Scientist: The target is a PWI domain-containing protein from Flavobacteriales: MPSFVRPMFHYTKSVLEKVSFDVQLFKKELKKAIQSLLPYELEELRKWLLQFTTEKPELKPFVALIP

The starting antibody Fv, numbered sequentially along each chain, is: VH: QVQLVQSGAEVKKPGASVKVSCKASGYNSTEIFINWVRQAPGQGLEWMGEIFPLNGSTYYDEKFQGRVTMTRDTSISTAYMELSRLRSDDTAVYYCARNKNLLSNDFEYWGQGTTVTVSS VL: DIQMTQSPSFLSASVGDRVTITCRASQSIRNLLAWYQQKPEKAPKRLIYKASNLASGVPSRFSGSGSGTEFTLTISSLQPEDFATYYCQQADAEPLTFGQGTKLEIK

Computed backbone of the complex, before any changes:
């Protein structure tokens, strides 16, 4: 079944992309995302992050931390 | 099982530098931040900054910016904190501490502390 | 920067007493608050994380509560080994900050 994600989800991905150059900023924004996103949005975020970090070894460890 | 073992006590003169080491053992992870916290005699805890050992990225408290340098050597699982231009009010016990995971900011593991005494 | 204020700074109590220490943040930190116990010449030991979660190996007489800007640490029945200094720490945002500490002394 398709899941509807809120506009906040797309905003969250945009922010994470913008701060991906800095692991401390990425950590901060990912913490906010985990607190604000719905469970099915977190599932979609985890899928996206797995792909996004394919060529970003410093960010890869964050994937396993998304609930 | 995780242990953080720090280098021994140091006595320094004003104007010198000190470099404290923190070796992780029992669990080798470059994917967890190492933090540095100090405590002057009879005083509270003061966070100095953090390092991400995987890529060496650092973030320092503004109070220490320009005097502190945090580094690591991943081949020996060791983090370092160097404080330059020491003055008497830098006399303190310096701790390294580790978060539970990459997203947490509370400290599950602490080193035993390194006493640095700055006296003329 | 988020300032953390503890009260009281000093507390004198007897074995068996119920003790409450409070911590206030200058802005909301949600539930991201930790409590530490520190004995003389020892590293701090984490007691509570995320405001109310008891850390592994910590006796059940310790409990934490609160959210937003106000938090409490409670010791339900004080034991001789509980005489120490207690610190709160906000774990929300860097720079990470601690309260000034509460020294708990035997009466």
């Amino acid at each position: 079944m398709p899941s509807f994600v809120r506009p906040m989800f797309h905003y969250t991905k945009s922010v994470l992309e913008k701060v991906s150059f800095d692991v401390q900023l990425f950590k901060k924004e990912l913490k906010k995302a985990i607190q604000s996103l719905l469970p099915y949005e977190l599932e979609e975020l985890r899928k996206w992050l797995l792909q996004f970090t394919t060529e970003k070894p410093e960010l890869k460890p964050f994937v396993a931390l998304i609930p | 099982q995780v242990q953080l073992v720090q280098s021994g006590a140091e006595v320094k003169k004003p104007g010198a530098s000190v470099k404290v080491s923190c070796k992780a053992s029992g669990y080798n992870s470059t994917e967890i931040f190492i933090n540095w916290v100090r405590q002057a005699p009879g005083q509270g805890l003061e966070w100095m900054g953090e390092i991400f050992p995987l890529n060496g990225s650092t973030y320092y408290d503004e109070k220490f910016q320009g005097r502190v340098t945090m580094t690591r050597d991943t081949s020996i699982s060791t983090a370092y904190m160097e404080l330059s231009r020491l003055r008497s009010d830098d006399t303190a016990v310096y701790y390294c501490a580790r978060n539970k995971n990459l997203l947490s900011n509370d400290f599950e593991y602490w080193g035993q502390g390194t006493t640095v005494t700055v006296s003329s | 920067d988020i300032q953390m204020t503890q009260s009281p700074s000093f507390l004198s109590a007897s074995v068996g007493d119920r003790v409450t220490i409070t911590c206030r943040a200058s802005q909301s930190i949600r539930n991201l608050l930790a409590w530490y116990q520190q004995k003389p010449e020892k590293a701090p030991k984490r007691l509570i994380y995320k405001a109310s979660n008891l850390a592994s190996g910590v006796p059940s007489r310790f409990s934490g509560s609160g959210s937003g800007t106000e938090f409490t640490l409670t010791i339900s029945s004080l034991q001789p080994e509980d005489f120490a200094t207690y610190y709160c720490q906000q774990a929300d945002a860097e720079p990470l900050t601690f309260g000034q500490g509460t020294k708990l002394e035997i009466k």

Colleague: All structures and outcomes here are computed predictions rather than measurements, so real binding may differ.

Scientist: How does heavy-chain Phe52Tyr rank against the starting design?

Colleague: Above it in predicted binding, so it becomes the current lead. In CDR-H2, phenylalanine rests against target Val23. Tyrosine keeps that contact, lies against target Glu58 as well, and hydrogen bonds to its backbone. The added hydroxyl probably anchors the ring without sacrificing its packing.

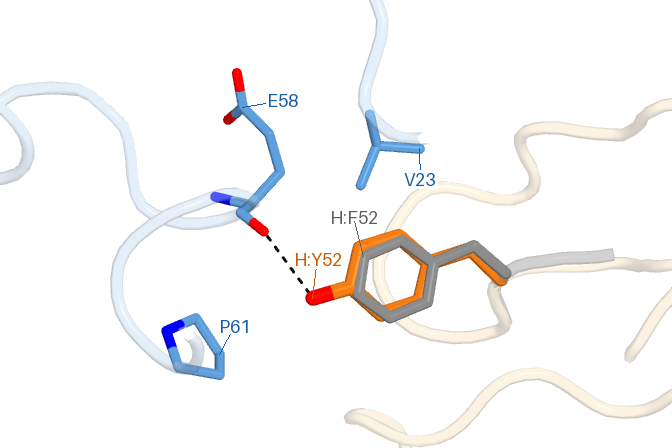
Heavy-chain Phe52Tyr, with the old side chain gray, the new one orange, and target Val23, Glu58 and Pro61 blue. These views use one predicted model apiece and draw its polar contacts as dashes; some don't hold up in repeat predictions, and the text doesn't count them.

Scientist: Does heavy-chain Leu102Phe bind more tightly or more loosely than the current lead?

Colleague: Far more loosely, by prediction. This CDR-H3 leucine nestles against target Pro61, Phe62 and Leu65, a hydrophobic patch on a helix. With phenylalanine, the antibody has no reliable placement. The ring is hydrophobic too, but may be too bulky or rigid for the space.

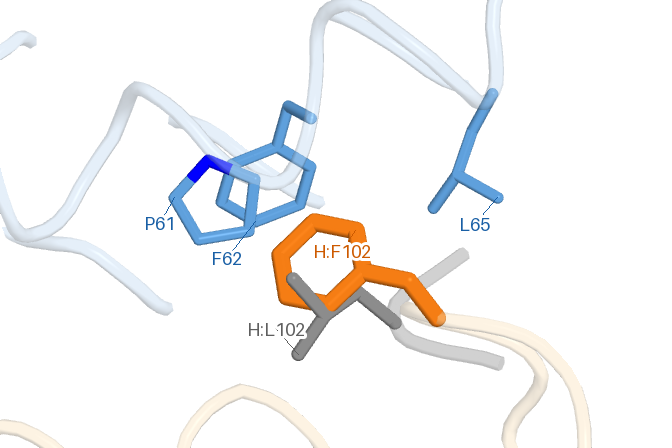
Heavy-chain Leu102Phe laid onto the earlier pose, with target Pro61, Phe62 and Leu65.

Scientist: Does heavy-chain Leu54Ala give better affinity?

Colleague: No, much poorer predicted affinity. Leucine in CDR-H2 leans on target Glu58, in a loop, whereas the alanine candidate cannot be positioned with confidence. A methyl group may be too short to support that contact.

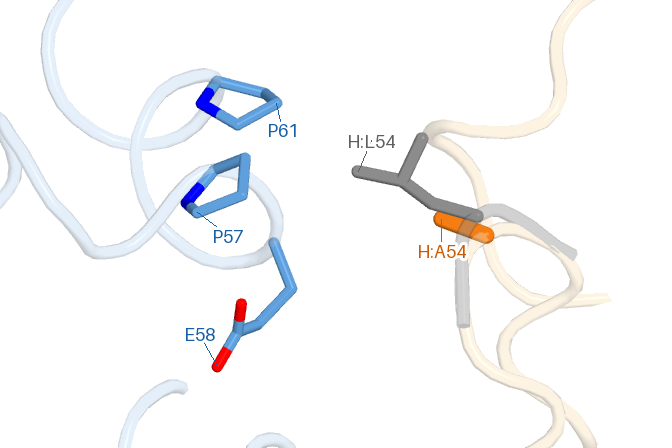
Heavy-chain Leu54Ala beside target Pro57, Glu58 and Pro61.

Scientist: Does heavy-chain Leu103Gln help or hurt?

Colleague: It hurts predicted binding. This CDR-H3 leucine packs against target Leu30, Lys31, Phe62 and Leu65. Glutamine trades all that for a hydrogen bond to the backbone of target Ala64. Other contacts shift too, with heavy-chain Phe33 leaving target Val23 and Gln24 for Phe62. A polar amide seems a poor replacement on this largely hydrophobic surface.

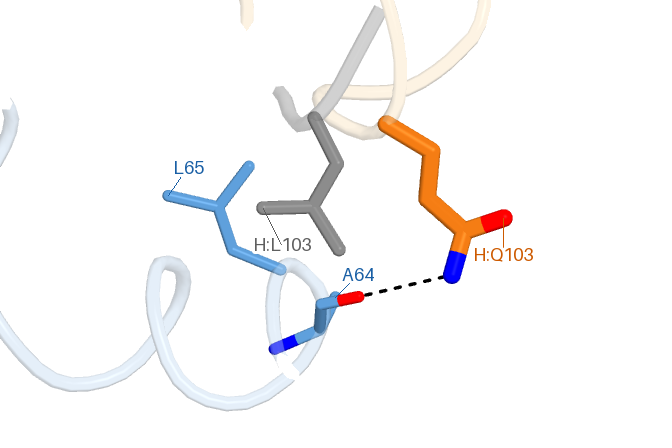
Heavy-chain Leu103Gln, with the old binder laid onto the new pose, near target Ala64 and Leu65.

Scientist: Where does a candidate with heavy-chain Phe33Tyr and Tyr52Val rank?

Colleague: Far below the current lead in predicted binding. Heavy-chain Phe33, in CDR-H1, normally covers target Val23, Gln24 and Lys27, but this candidate yields no trustworthy pose. Valine cannot supply tyrosine's hydrogen bond to target Glu58, and the new hydroxyl at position 33 might crowd its neighbors. Either substitution could be responsible.

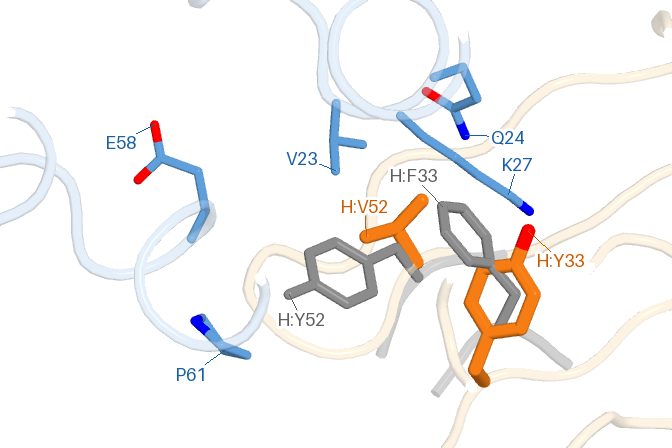
Heavy-chain Phe33Tyr and Tyr52Val laid onto the earlier pose, with target Val23, Gln24, Lys27 and Glu58.

Scientist: Is binding tighter or looser with heavy-chain Leu102Asp and light-chain Leu32Tyr?

Colleague: It is expected to be much looser, and the binding geometry is uncertain. Aspartate puts a charge where leucine meets the target's hydrophobic patch, which is probably costly. Tyrosine also adds bulk in CDR-L1, where leucine only grazes target Lys31 and Gln35, so the blame cannot be assigned.

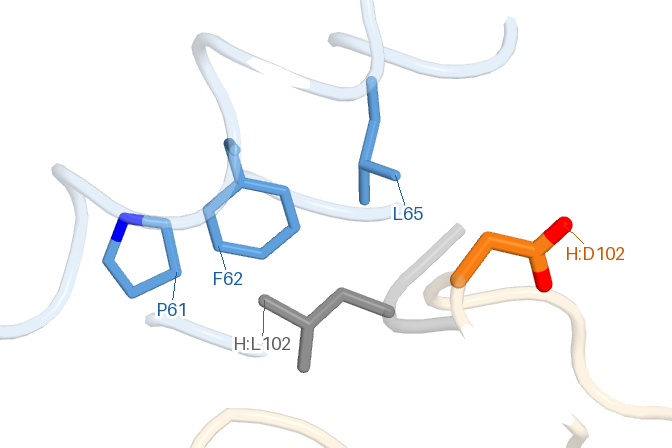
Heavy-chain Leu102Asp laid onto the earlier pose, with target Pro61, Phe62 and Leu65.

Scientist: Do heavy-chain Tyr52Phe and Ser104His improve affinity?

Colleague: No, modelled affinity is far poorer. Phenylalanine still touches target Val23 and Glu58 but loses the backbone hydrogen bond. In CDR-H3, serine brushes target Lys27, while histidine finds no lasting partner. The missing hydroxyl plausibly contributes, though histidine may carry its own cost.

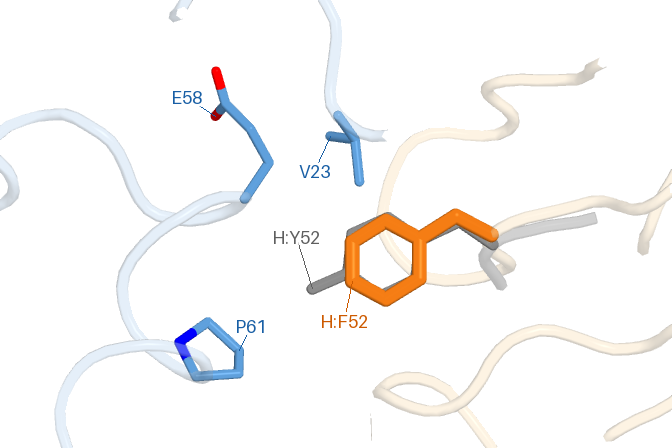
Heavy-chain Tyr52Phe beside target Val23, Glu58 and Pro61.

Scientist: Do heavy-chain Glu31Tyr and Leu102Pro help or hurt?

Colleague: They are predicted to hurt. Tyrosine in CDR-H1 sits against target Pro61, as glutamate does. Proline at 102 keeps leucine's contact with target Leu65 but gives up Pro61 and Phe62. Thinner coverage of that patch, or a constrained loop, could explain the drop, although neither substitution is isolated.

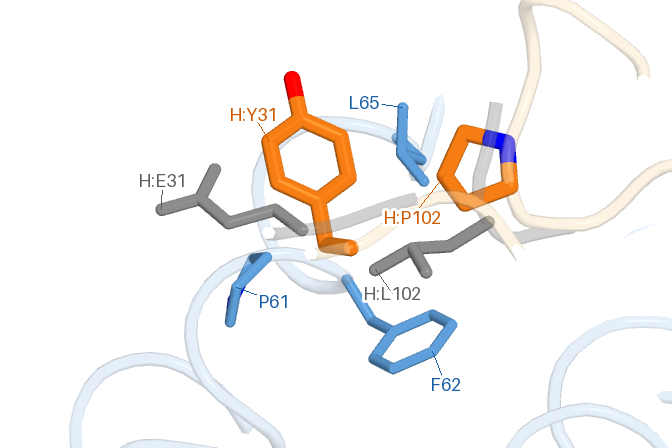
Heavy-chain Leu102Pro and Glu31Tyr with target Pro61, Phe62 and Leu65.

Scientist: How does heavy-chain Leu54Asn with light-chain Ala93Asp rank?

Colleague: Above the current lead in the predictions, and both are carried forward. Asparagine preserves leucine's contact with target Glu58, suggesting that position 54 needs reach more than hydrophobicity. In CDR-L3, alanine has no stable partner, whereas aspartate forms a salt bridge with target Lys28. That pairing may drive the gain, but the substitutions come together. Meanwhile, heavy-chain Leu102 loses touch with target Leu65.

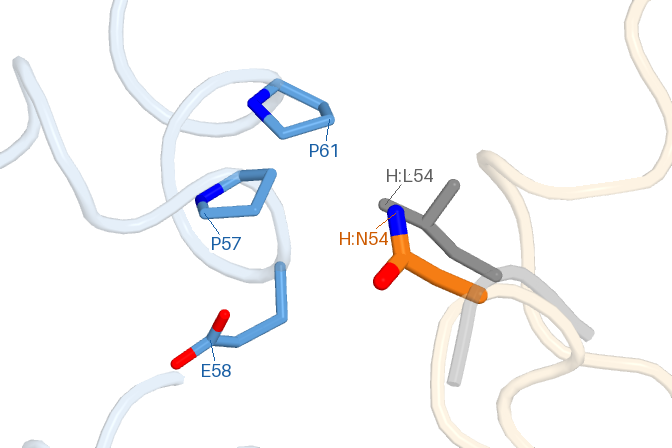
Heavy-chain Leu54Asn beside target Pro57, Glu58 and Pro61.

Scientist: Does heavy-chain Tyr52Phe alone make this lead bind more tightly or more loosely?

Colleague: Much more loosely, by prediction, with no dependable pose. The only difference is the hydroxyl that bonds to the backbone of target Glu58, which strengthens the inference that this bond helps seat CDR-H2.

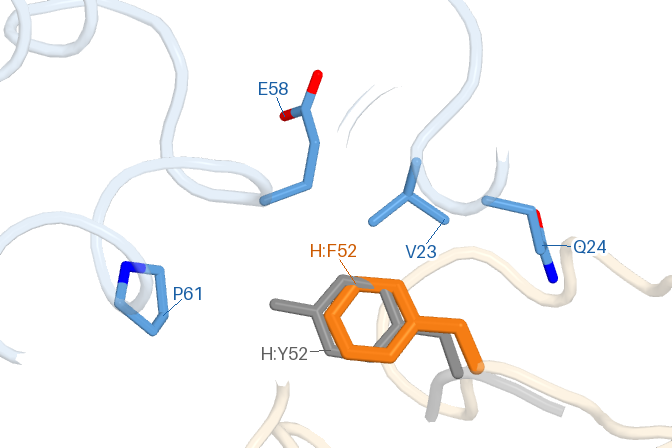
Heavy-chain Tyr52Phe with target Val23, Gln24, Glu58 and Pro61.

Scientist: Is affinity better with heavy-chain Phe33Tyr and Asn105Asp?

Colleague: No, computed affinity is far poorer. In the current lead, the phenylalanine lies against target Lys27 and the CDR-H3 asparagine hydrogen bonds to it. Aspartate might seem a natural partner for lysine, but this candidate has no convincing placement, so contacts cannot explain the loss. Both candidates containing Phe33Tyr fare badly, though each carries another substitution.

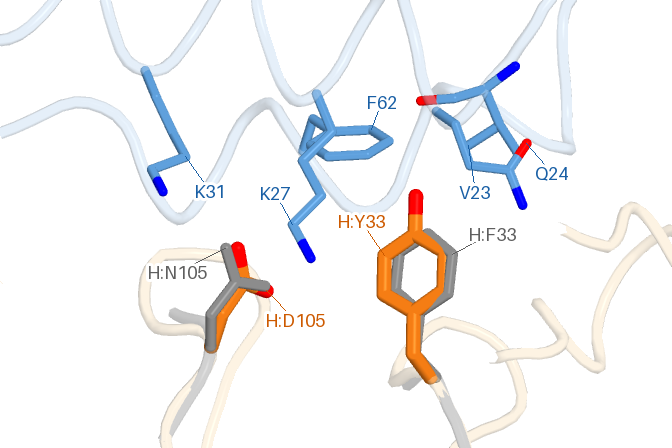
Heavy-chain Phe33Tyr and Asn105Asp laid onto the earlier pose, with target Val23, Gln24, Lys27 and Lys31.

Scientist: Does light-chain Leu32Asp help or hurt?

Colleague: It helps predicted binding and joins the current lead. Leucine only skims target Lys31, while aspartate makes a salt bridge with it. A carboxylate appears to suit this lysine-rich helix better than a hydrocarbon. Elsewhere, heavy-chain Glu50 regains a salt bridge with target Lys27, and heavy-chain Leu102 again reaches target Leu65.

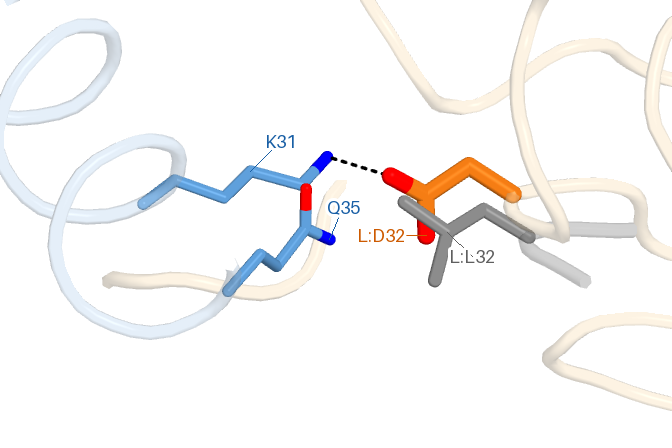
Light-chain Leu32Asp beside target Lys31 and Gln35.

Scientist: Where do heavy-chain Tyr52Thr and Leu102Phe rank together?

Colleague: Far below the current lead in modelled binding, without a reliable pose. Threonine is probably too short to span target Val23 and Glu58 as tyrosine does. Leu102Phe is already damaging alone in an earlier candidate, so threonine's share is unclear.

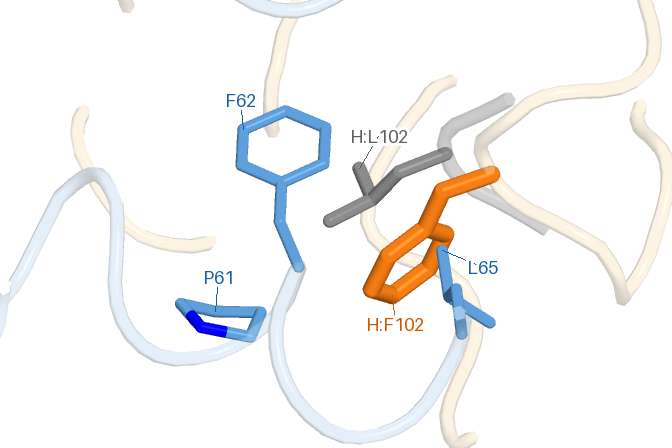
Heavy-chain Leu102Phe beside target Pro61, Phe62 and Leu65.

Scientist: Does heavy-chain Tyr52His tighten or loosen binding?

Colleague: It is predicted to loosen it greatly. Histidine stays against target Val23 but loses both the packing and the hydrogen bond at target Glu58. Heavy-chain Asn54 also leaves that glutamate, and new polar contacts with target Gln24 and Lys28 apparently do not compensate. The smaller ring seems to lack tyrosine's reach.

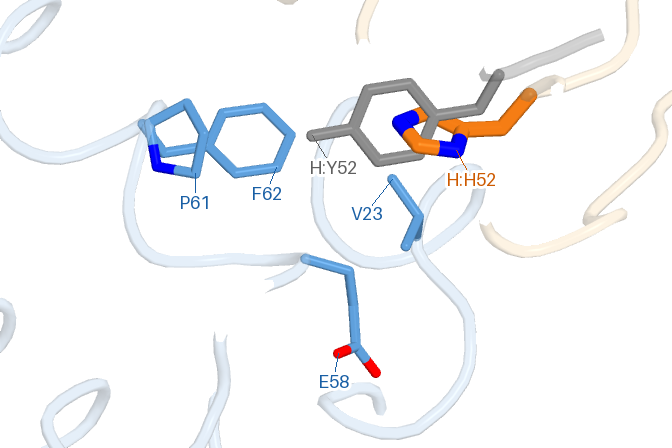
Heavy-chain Tyr52His with target Val23, Glu58, Pro61 and Phe62.

Scientist: Do heavy-chain Glu50Val and Ser57His give better affinity?

Colleague: No, much poorer expected affinity. In CDR-H2, the glutamate pairs with target Lys27 and the serine hydrogen bonds to target Gln24. The candidate cannot be placed with any certainty. Valine removes the charge and histidine adds bulk, and either might unsettle this polar region.

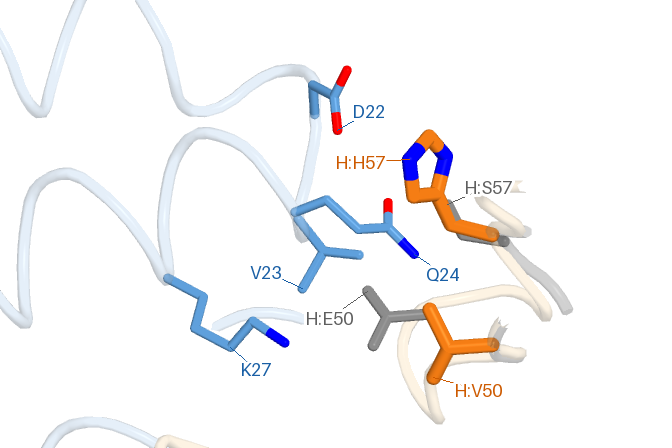
Heavy-chain Ser57His and Glu50Val laid onto the earlier pose, with target Asp22, Val23, Gln24 and Lys27.

Scientist: Does heavy-chain Thr30Ser help or hurt?

Colleague: Neither; predicted binding is about the same, and the current lead keeps threonine. Neither residue makes a persistent target contact from this CDR-H1 position, so losing a methyl group probably matters little.

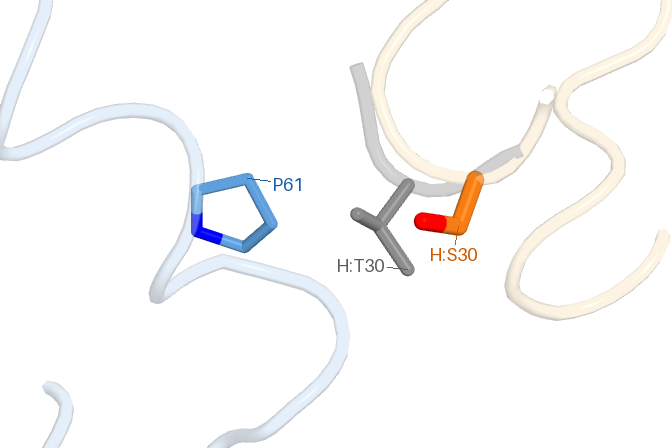
Heavy-chain Thr30Ser with target Pro61.

Scientist: How does light-chain Arg30Ile rank?

Colleague: About level with the current lead in predicted binding, so arginine stays. This CDR-L1 arginine packs against target Gln35 and hydrogen bonds to it, while isoleucine makes only glancing contact. That bond seems to add little, perhaps because water can satisfy both partners.

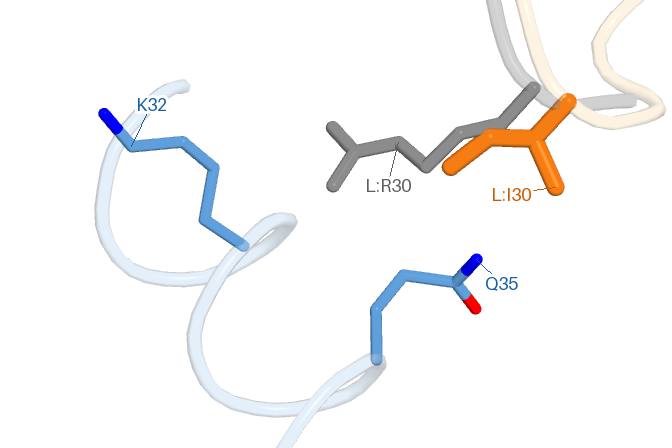
Light-chain Arg30Ile beside target Lys32 and Gln35.

Scientist: Is binding tighter or looser with heavy-chain Asn99Gly and light-chain Glu94Leu?

Colleague: Tighter, by prediction, and both are kept. In CDR-L3, glutamate's salt bridge with target Lys27 gives way to leucine packing against target Gln24. Heavy-chain position 99 has no consistent target contact before or after.

The surroundings rearrange as well. Heavy-chain Glu50 switches from target Lys27 to a hydrogen bond with target Gln24, which loses its bond to heavy-chain Ser57. Target Lys27 also loses contact with heavy-chain Leu103, but gains hydrogen bonds to the backbone of heavy-chain Leu102 and Ser104. Glycine may let CDR-H3 settle around that lysine, though neither substitution can be credited alone.

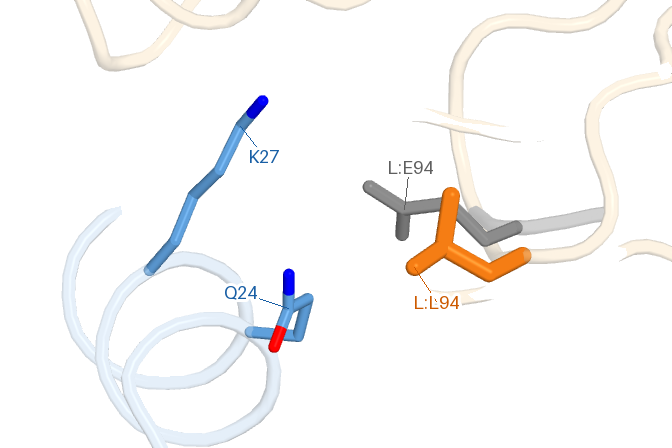
Light-chain Glu94Leu beside target Gln24 and Lys27.

Scientist: Which candidate is best overall?

Colleague: The one combining heavy-chain Phe52Tyr, Leu54Asn and Asn99Gly with light-chain Leu32Asp, Ala93Asp and Glu94Leu. Its predicted binding is far better than the starting design's, and its interface is modelled with confidence. Its sequence is: VH: QVQLVQSGAEVKKPGASVKVSCKASGYNSTEIFINWVRQAPGQGLEWMGEIYPNNGSTYYDEKFQGRVTMTRDTSISTAYMELSRLRSDDTAVYYCARGKNLLSNDFEYWGQGTTVTVSS VL: DIQMTQSPSFLSASVGDRVTITCRASQSIRNDLAWYQQKPEKAPKRLIYKASNLASGVPSRFSGSGSGTEFTLTISSLQPEDFATYYCQQADDLPLTFGQGTKLEIK

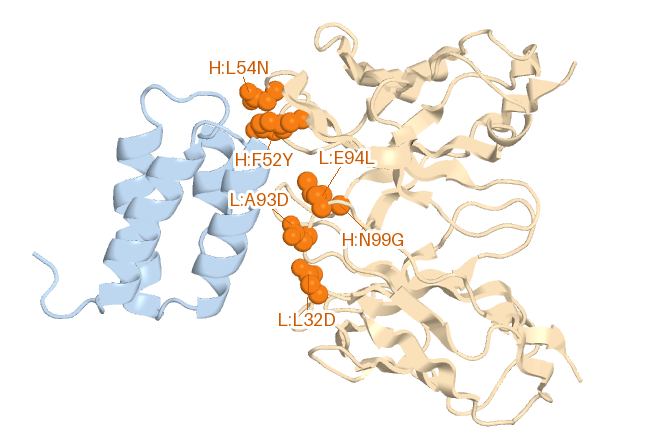
The whole final complex, with the target pale blue, the binder pale orange, and side chains that differ from the start as orange spheres.

Scientist: What does this target want from a binder?

Colleague: The predictions favor tyrosine at heavy-chain 52, with its ring on target Val23 and its hydroxyl reaching the backbone of target Glu58. They favor leucines at heavy-chain 102 and 103 to cover the hydrophobic surface of target Leu30, Pro61, Phe62 and Leu65. Heavy-chain 54 appears to need enough length to touch target Glu58, which leucine and asparagine both provide.

Along the target's lysine-rich helix, they favor aspartates at light-chain 32 and 93, facing target Lys31 and Lys28, although only the first is examined alone. Not every lysine needs an acid: in the best candidate, target Lys27 is held by heavy-chain Asn105 and the CDR-H3 backbone, with glycine at heavy-chain 99 and leucine at light-chain 94 favored as a pair. Heavy-chain Phe33, Glu50, Ser57 and Asn105 are prudent to keep, though that evidence comes only from paired substitutions.

The predictions argue against removing the hydroxyl or shortening the side chain at heavy-chain 52, trimming heavy-chain 54 to alanine, and replacing the CDR-H3 leucines with polar, charged, bulkier or backbone-constraining residues.